The starting design is an antibody Fv against CopZ, a copper chaperone from Lactobacillales. Its heavy chain lies along a target helix, while its light chain meets the start of that helix and the surface nearby.

Target: MNTVTYSVPDMSCAHCKARIESEVNKLTGIQNANVDVDDKRLTVSFDNNTLQEDSIVDAVNEAGYTAEKV

Starting design: VH: EVQLVQSGAEVKKPGESLKISCKGSGYTLTWDIIGWVRQMPGKGLEWMGDIVLDYSIITYSEKFKVQVTISADKSISTAYLQWSSLKASDTAMYYCARYDDTPEDPDSKGFAYWGQGTLVTVSS VL: DIVMTQTPLSLSVTPGQPASISCRSSQSLLNFHGNNQLHWYLQKPGQSPQLLIYKASTRASGVPDRFSGSGSGTDFTLKISRVEAEDVGVYYCSQDFDVSITFGQGTKVEIK

Predicted complex (target, then binder):
């Protein structure tokens, strides 16, 4: 079980949270995904035996945004 | 052909519970996000919150988060707005609305689709 | 929350004349992509709101070209070049730049 925080500097609208969390929640192994729009951050708790961080970054890209590990 | 159909008008007494619905049809987008908007008699529009139907990801307005519950049943493409105990001040028109989101555009285009409204009247 | 202030709150217009509505936000609505997260809605009498303009200046599908939006940052304007009887109603600006969506107070447009 890992918890990682990503910077998502290009989020800036109300439903960015909805799109990002929706795409991340599609991944097998996610326990929790939370976007803080004000801080432009995504915090993810996941099973690192099942899920790799590259997959999380790819999910953020599918939602239309860019993620960088903090 | 996108349609949002809301449940019918309600006349209630203070203290009663109520659950109103918004059923969507005519679309297949992954981010099925339904917002709820209140309009008190003679007043403007107030956003109450929204929900992503597929994952029940809910965002509440701070004003409304302790007053109402937003929920969904994705199997029938339906969002709900619920009160556990109505007050006379809850008398209003309630709209559901949907974003026009596409994967190609990361920015919101606002509420492109609106339900017909549900009039809720709460009086003794 | 971002406060949205509309002026005027009421407009009475002779048919065929132009109308202009101002919307001011308490903070900039310009995002990282260069888009203003500012939208205009019309609520005709007895009807649900309808989207007119999104991202400050882009007309929604089916909206006549007599409607135009302009502005950036904190100051925005909706213009109707030639008001018609069907344009009567209440116009709202709205922002969804913040996670908490807010609307202006509305501008009632009437024909005199």
């Amino acid at each position: 079980m890992n918890t990682v925080t990503y910077s998502v500097p290009d989020m800036s609208c109300a439903h960015c949270k909805a799109r990002i969390e929706s795409e991340v929640n599609k991944l097998t192994g996610i326990q929790n995904a939370n976007v803080d729009v004000d801080d432009k951050r995504l915090t993810v708790s996941f099973d690192n035996n099942t899920l790799q961080e590259d997959s999380i970054v790819d999910a953020v890209n599918e939602a239309g945004y860019t993620a960088e590990k903090v | 052909e996108v349609q949002l159909v809301q449940s019918g008008a309600e006349v209630k007494k203070p203290g009663e519970s109520l659950k109103i619905s918004c059923k969507g049809s005519g679309y297949t987008l992954t981010w099925d996000i339904i917002g709820w908007v209140r309009q008190m008699p003679g007043k403007g529009l107030e956003w109450m919150g929204d929900i992503v139907l597929d994952y029940s990801i809910i965002t509440y307005s701070e004003k409304f988060k302790v007053q109402v519950t937003i929920s969904a049943d994705k199997s029938i493409s339906t969002a709900y707005l619920q009160w556990s105990s109505l007050k006379a001040s809850d008398t209003a028109m309630y709209y559901c609305a949907r974003y026009d989101d596409t994967p190609e555009d990361p920015d919101s285009k606002g509420f492109a689709y609106w339900g017909q409204g549900t009039l809720v009247t709460v009086s003794s | 929350d971002i406060v949205m202030t509309q002026t005027p709150l009421s407009l009475s217009v002779t048919p065929g004349q132009p109308a202009s509505i101002s919307c001011r936000s308490s903070q900039s609505l310009l995002n990282f992509h260069g888009n203003n997260q500012l939208h205009w809605y019309l609520q005709k009498p007895g009807q649900s709101p309808q989207l007119l303009i999104y991202k400050a200046s882009t007309r929604a599908s089916g909206v006549p070209d007599r409607f135009s939006g302009s502005g950036s940052g904190t100051d925005f304007t909706l213009k109707i070049s030639r008001v018609e009887a069907e344009d009567v109603g209440v116009y709202y600006c709205s922002q969804d730049f913040d996670v908490s969506i807010t609307f202006g107070q509305g501008t009632k447009v009437e024909i005199k």

All structures and outcomes here are computer predictions, unconfirmed by experiment. Residues are numbered sequentially along each chain.

Heavy-chain W31 rests against target R19, E23 and A63. CDR-H2 follows the target helix from A18 to K26, and CDR-H3 gathers around target H15, R19 and Y65. Light-chain F32 covers target P9 and D10, while CDR-L3 reaches target A14, V37 and D38. Each step is compared with the parent, the best design so far.

Problem 1. What is the effect of heavy-chain T102I+S108M?

Solution. The pair is expected to hurt. In the parent's CDR-H3, the T102 backbone hydrogen-bonds to target R19 and S108 lies against target H15. Larger hydrophobic side chains may crowd this region, but the variant cannot be placed reliably.

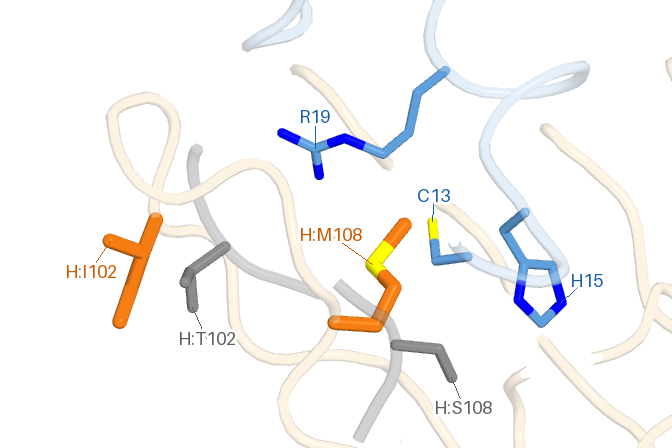
Heavy-chain T102I+S108M near target C13, H15 and R19, with old side chains gray, new ones orange and target residues blue. Throughout, dashed lines are the polar contacts of just the one model drawn; the text goes by what most predictions agree on, which may be fewer bonds.

Problem 2. How does heavy-chain P106E+S108W fare?

Solution. It scores below the parent. Tryptophan spreads from target H15 onto C13, A18 and R19. Glutamate makes a backbone hydrogen bond to target R19 but gives up proline's contacts with target G64 and Y65, a loss that may outweigh the added packing.

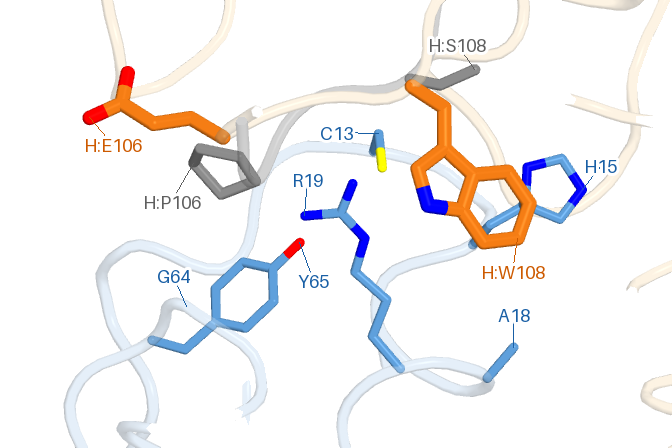
Heavy-chain P106E+S108W with target H15, R19, G64 and Y65.

Problem 3. What follows from heavy-chain I57V + light-chain H33N?

Solution. The variant is a far poorer predicted binder. The isoleucine in CDR-H2 rested on target E21, while the histidine in CDR-L1 only grazed target D10. No dependable pose emerges, and these modest contacts do not explain so large a drop.

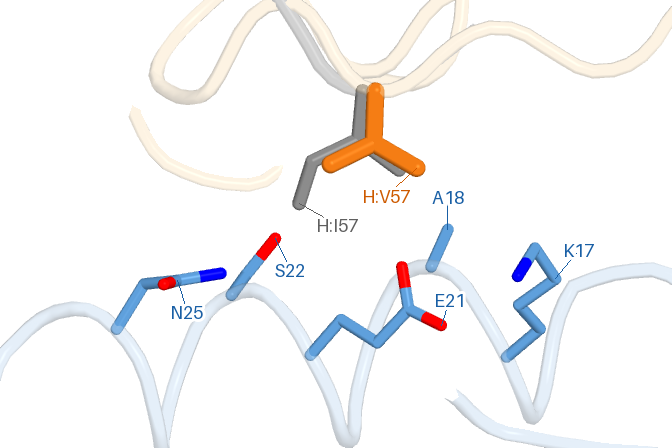
Heavy-chain I57V, overlaid on the parent's pose, beside target K17, E21 and S22.

Problem 4. Does light-chain F97Y+D98G help or hurt?

Solution. It is expected to help and becomes the parent. Tyrosine settles against target S12, which phenylalanine only brushed. Glycine removes a negative charge near target D38 and forms a backbone-to-backbone hydrogen bond with target A14. Light-chain Q37 also gains a hydrogen bond to target S12. Either swap could be responsible.

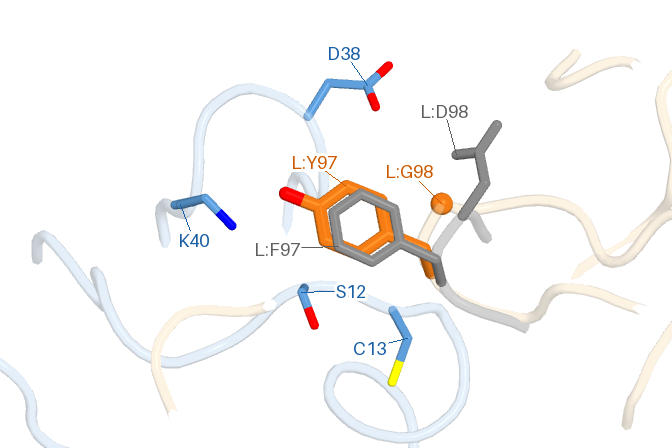
Light-chain F97Y+D98G with target S12, C13 and D38.

Problem 5. Where does heavy-chain Y55I+I57R rank?

Solution. It scores below the parent. Isoleucine at position 55 touches target E21 and S22, abandoning tyrosine's contacts with target N25 and K26. Arginine forms a salt bridge with target E21 but also approaches target K17, whose like charge may offset that attraction.

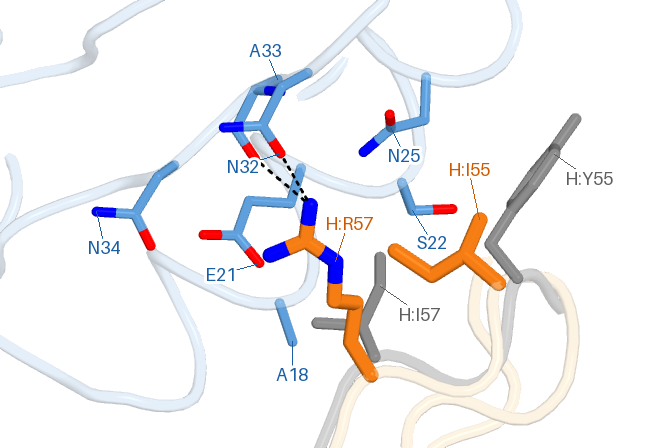
Heavy-chain Y55I+I57R facing target E21, S22 and N25.

Problem 6. What does light-chain G98I+V99W do?

Solution. It is computed to be unfavorable. Isoleucine loses glycine's backbone bond to target A14, and tryptophan leans on A14 where valine met target V37. The bond from light-chain Q37 to target S12 and a salt bridge from heavy-chain D101 to target R19 also disappear. CDR-L3 may lack room for this much bulk.

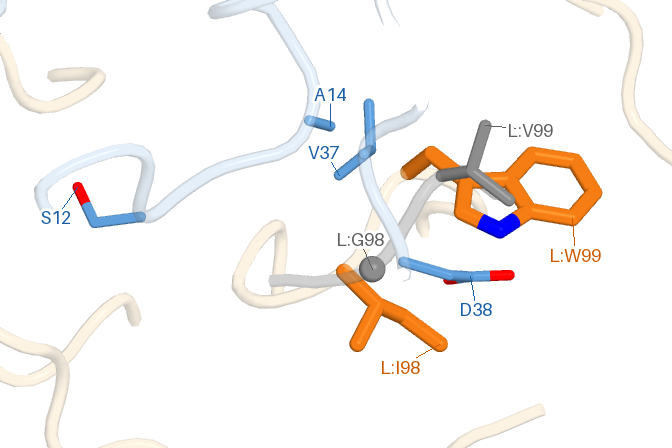
Light-chain G98I+V99W among target S12, A14, V37 and D38.

Problem 7. How does heavy-chain P106Y + light-chain G98L compare with the parent?

Solution. It scores far below. Proline held target Y65 through packing and a backbone bond, and glycine bonded to target A14. Both residue types strongly influence backbone shape, so two loops may be disturbed, though the new pose is too uncertain to tell.

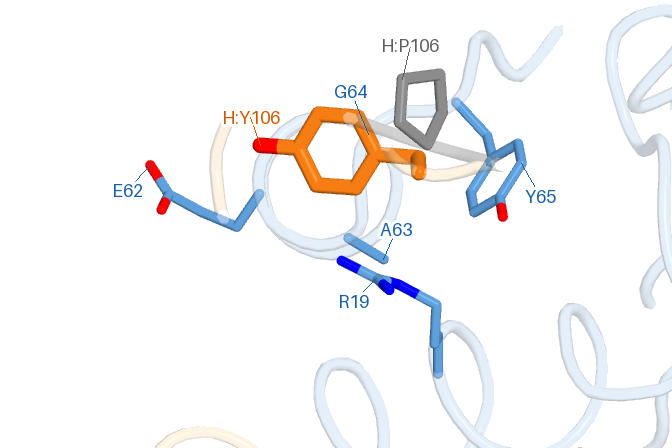
Heavy-chain P106Y near target R19, G64 and Y65.

Problem 8. What happens with heavy-chain T102W + light-chain Y97T?

Solution. These swaps are expected to hurt badly. A threonine that only skimmed target R19 becomes much bulkier, and the ring that lay against target S12 is removed. Crowding and lost packing are both plausible, but no trustworthy pose separates them.

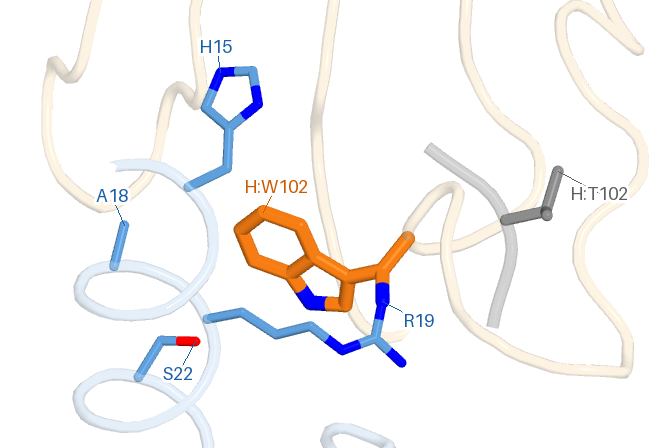
Heavy-chain T102W beside target H15, A18 and R19.

Problem 9. What is the outcome of heavy-chain Y55T + light-chain F32G?

Solution. It is computed to be strongly unfavorable. Threonine keeps target K26 and trades N25 for S22, while glycine has no side chain to cover target P9 and D10. Heavy-chain I33 also leaves target A18. New contacts, including a salt bridge from heavy-chain D54 to target K26, apparently cannot replace the two rings.

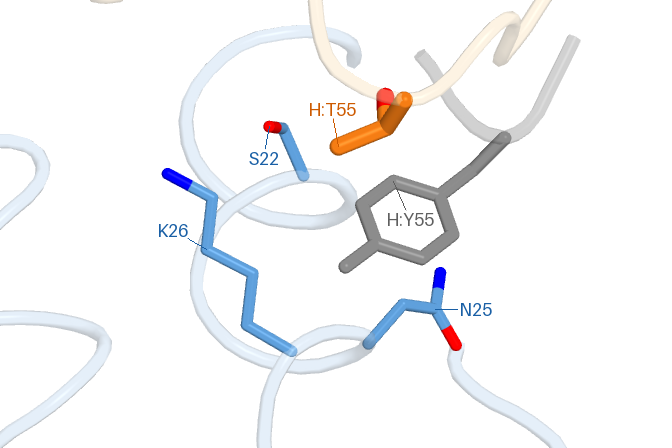
Heavy-chain Y55T with target S22, N25 and K26.

Problem 10. How does the design respond to heavy-chain D107S+S108K?

Solution. The variant is a much poorer predicted binder. Both original residues met target H15, the aspartate only faintly. Making CDR-H3 less negative may suit the region around target R19 poorly, but there is no reliable pose to check.

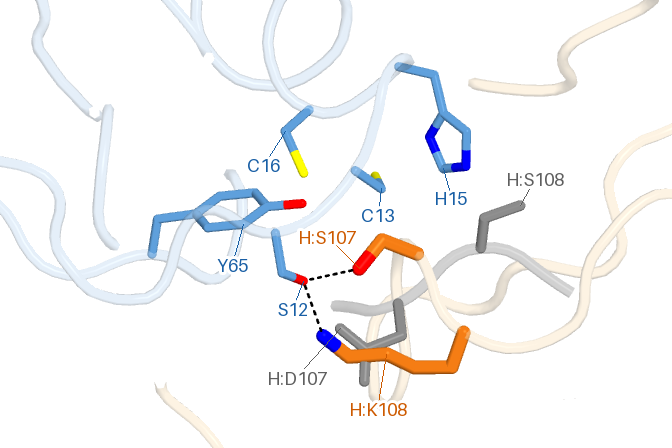
Heavy-chain D107S+S108K near target C13, H15 and C16.

Problem 11. What comes of heavy-chain V52L + light-chain G98D?

Solution. The pair scores above the parent and is carried forward. Leucine keeps target A18 and extends to S22, while heavy-chain Y55 gains target S22 and heavy-chain I57 gains target A18. The restored aspartate again sits near target D38, and glycine's bond to target A14 is lost, along with light-chain contacts to target S12. Fuller packing on the helix probably outweighs these costs, although neither swap is tested alone.

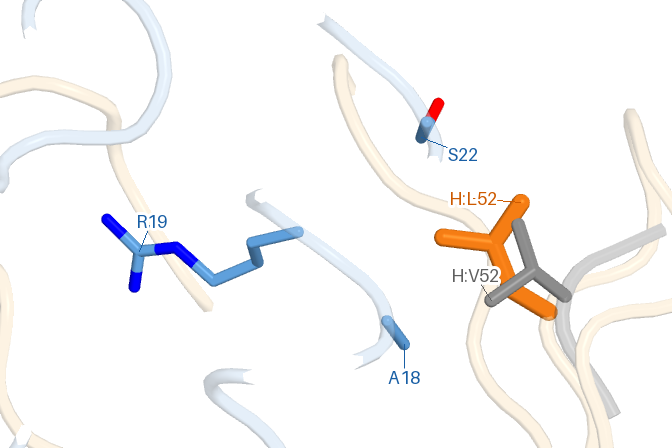
Heavy-chain V52L facing target A18, R19 and S22.

Problem 12. Where does heavy-chain W31Y+Y99F stand?

Solution. It scores about level with the parent, which stays. Tyrosine preserves tryptophan's contact with target R19 and its hydrogen bond to target E23, and phenylalanine still rests on target H15. Heavy-chain D101 loses its polar links to target H15 and R19, perhaps balanced by gains such as a backbone bond from heavy-chain P103 to target R19.

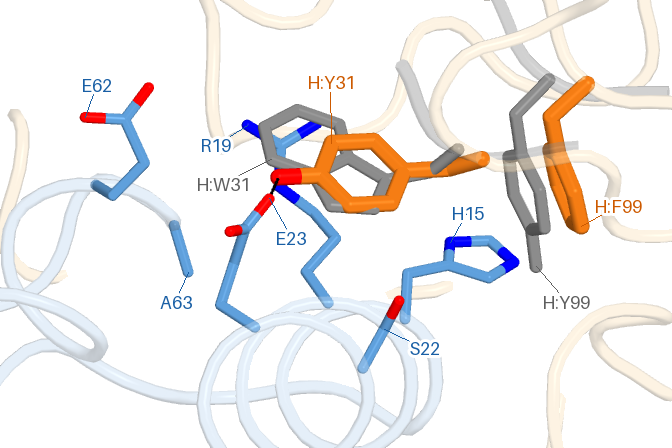
Heavy-chain W31Y+Y99F with target H15, R19, E23 and A63.

Problem 13. What results from heavy-chain W31H + light-chain F32I?

Solution. This is a far poorer predicted binder. Histidine retains target R19 and the hydrogen bond to target E23, but loses the packing against target E23 and A63. Isoleucine reaches target D10 but not P9. CDR-H2 contacts thin out as well, suggesting that the smaller side chains support the interface less well.

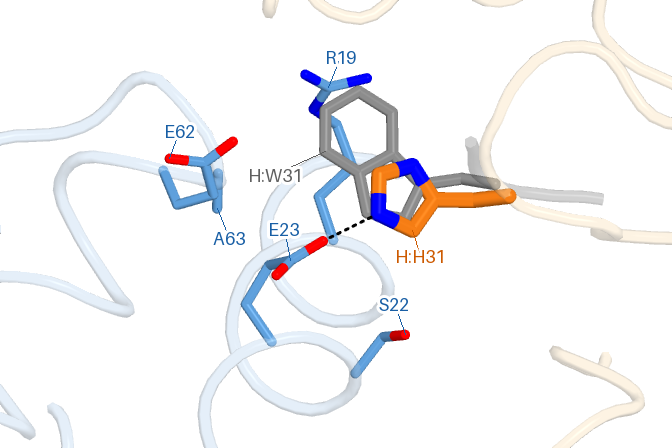
Heavy-chain W31H beside target R19, E23 and A63.

Problem 14. How does heavy-chain Y55W + light-chain V99S perform?

Solution. It is computed to be favorable and becomes the parent. Tryptophan covers target S22, N25 and K26 as tyrosine did, with a broader ring system. Serine stays against target V37 and adds side-chain and backbone hydrogen bonds to target D38, a natural partner for a hydroxyl. Light-chain D98 gains a backbone bond with target S12. Both swaps may contribute.

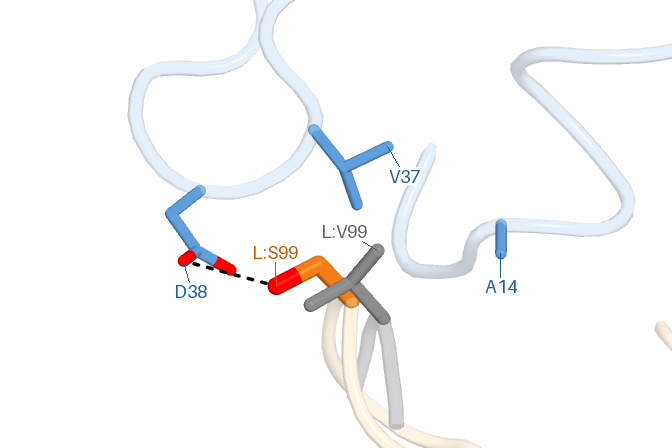
Light-chain V99S near target A14, V37 and D38.

Problem 15. What does heavy-chain D101Y+P106G bring?

Solution. It is expected to hurt greatly. Tyrosine touches target H15 and R19 without aspartate's hydrogen bond and salt bridge. Glycine leaves target Y65 for a backbone bond to target R19, and heavy-chain S108 comes off target H15. Step 12 shed the same aspartate bonds at no net cost, so wider rearrangement of CDR-H3 may matter more.

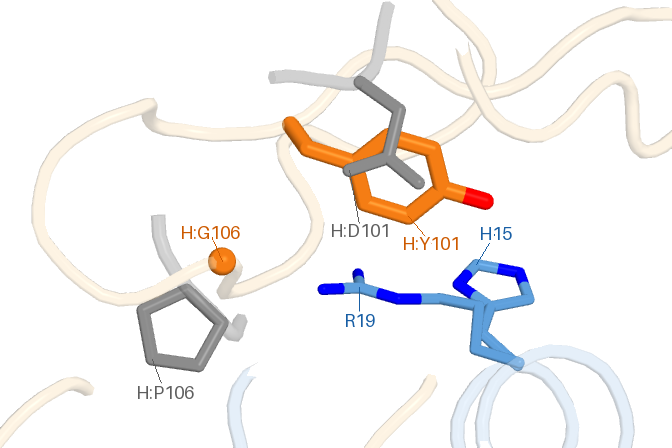
Heavy-chain D101Y+P106G with target H15 and R19, the parent overlaid on the variant's pose.

Problem 16. Does heavy-chain I57L + light-chain Q37D help or hurt?

Solution. It is expected to hurt. Aspartate hydrogen-bonds to target S12, which glutamine scarcely reached, while leucine keeps target E21 and S22 but loses K17. Isoleucine's branching may fit the helix better, or the added charge may carry a cost.

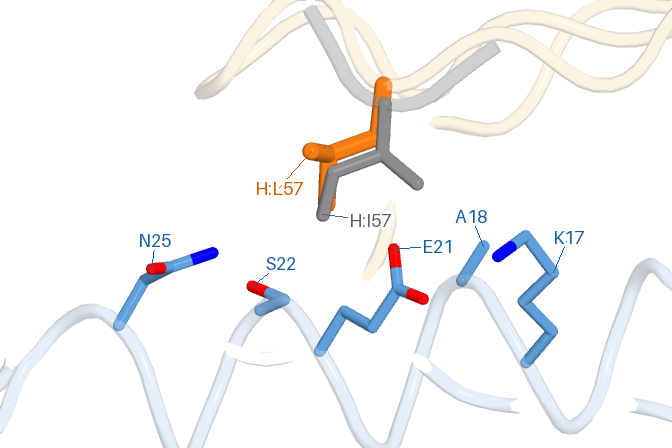
Heavy-chain I57L facing target K17, E21 and S22.

The best design comes from step 14 and is a far better predicted binder than the start. It carries heavy-chain V52L+Y55W and light-chain F97Y+V99S, with light-chain position 98 back at aspartate, and its interface is modelled with confidence.

Final design: VH: EVQLVQSGAEVKKPGESLKISCKGSGYTLTWDIIGWVRQMPGKGLEWMGDILLDWSIITYSEKFKVQVTISADKSISTAYLQWSSLKASDTAMYYCARYDDTPEDPDSKGFAYWGQGTLVTVSS VL: DIVMTQTPLSLSVTPGQPASISCRSSQSLLNFHGNNQLHWYLQKPGQSPQLLIYKASTRASGVPDRFSGSGSGTDFTLKISRVEAEDVGVYYCSQDYDSSITFGQGTKVEIK

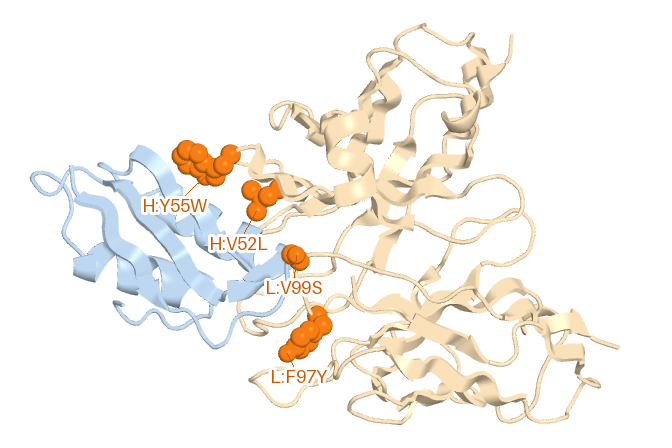
The whole final complex, with the target pale blue, the binder pale orange and side chains that differ from the start as orange spheres.

Along the target helix, the predictions favor broad packing by the heavy chain: tryptophan or tyrosine at 31 against target R19 and E23, leucine at 52 over target A18 and S22, a large aromatic at 55 over target N25 and K26, and isoleucine at 57 beside target K17 and E21. Around target H15, R19 and Y65, they favor keeping heavy-chain D101, T102, P106 and S108, with an aromatic ring at 99.

On the light chain, they favor phenylalanine at 32 over target P9 and D10, an aromatic at 97, glycine or aspartate at 98, and a small hydrogen-bond donor at 99 facing target D38.

The predictions weigh against adding bulk or positive charge to CDR-H3, replacing heavy-chain P106, putting large hydrophobic residues at light-chain 98 and 99, and removing the rings at heavy-chain 55 or light-chain 32. Because the swaps come in pairs, each preference for a single position remains an inference.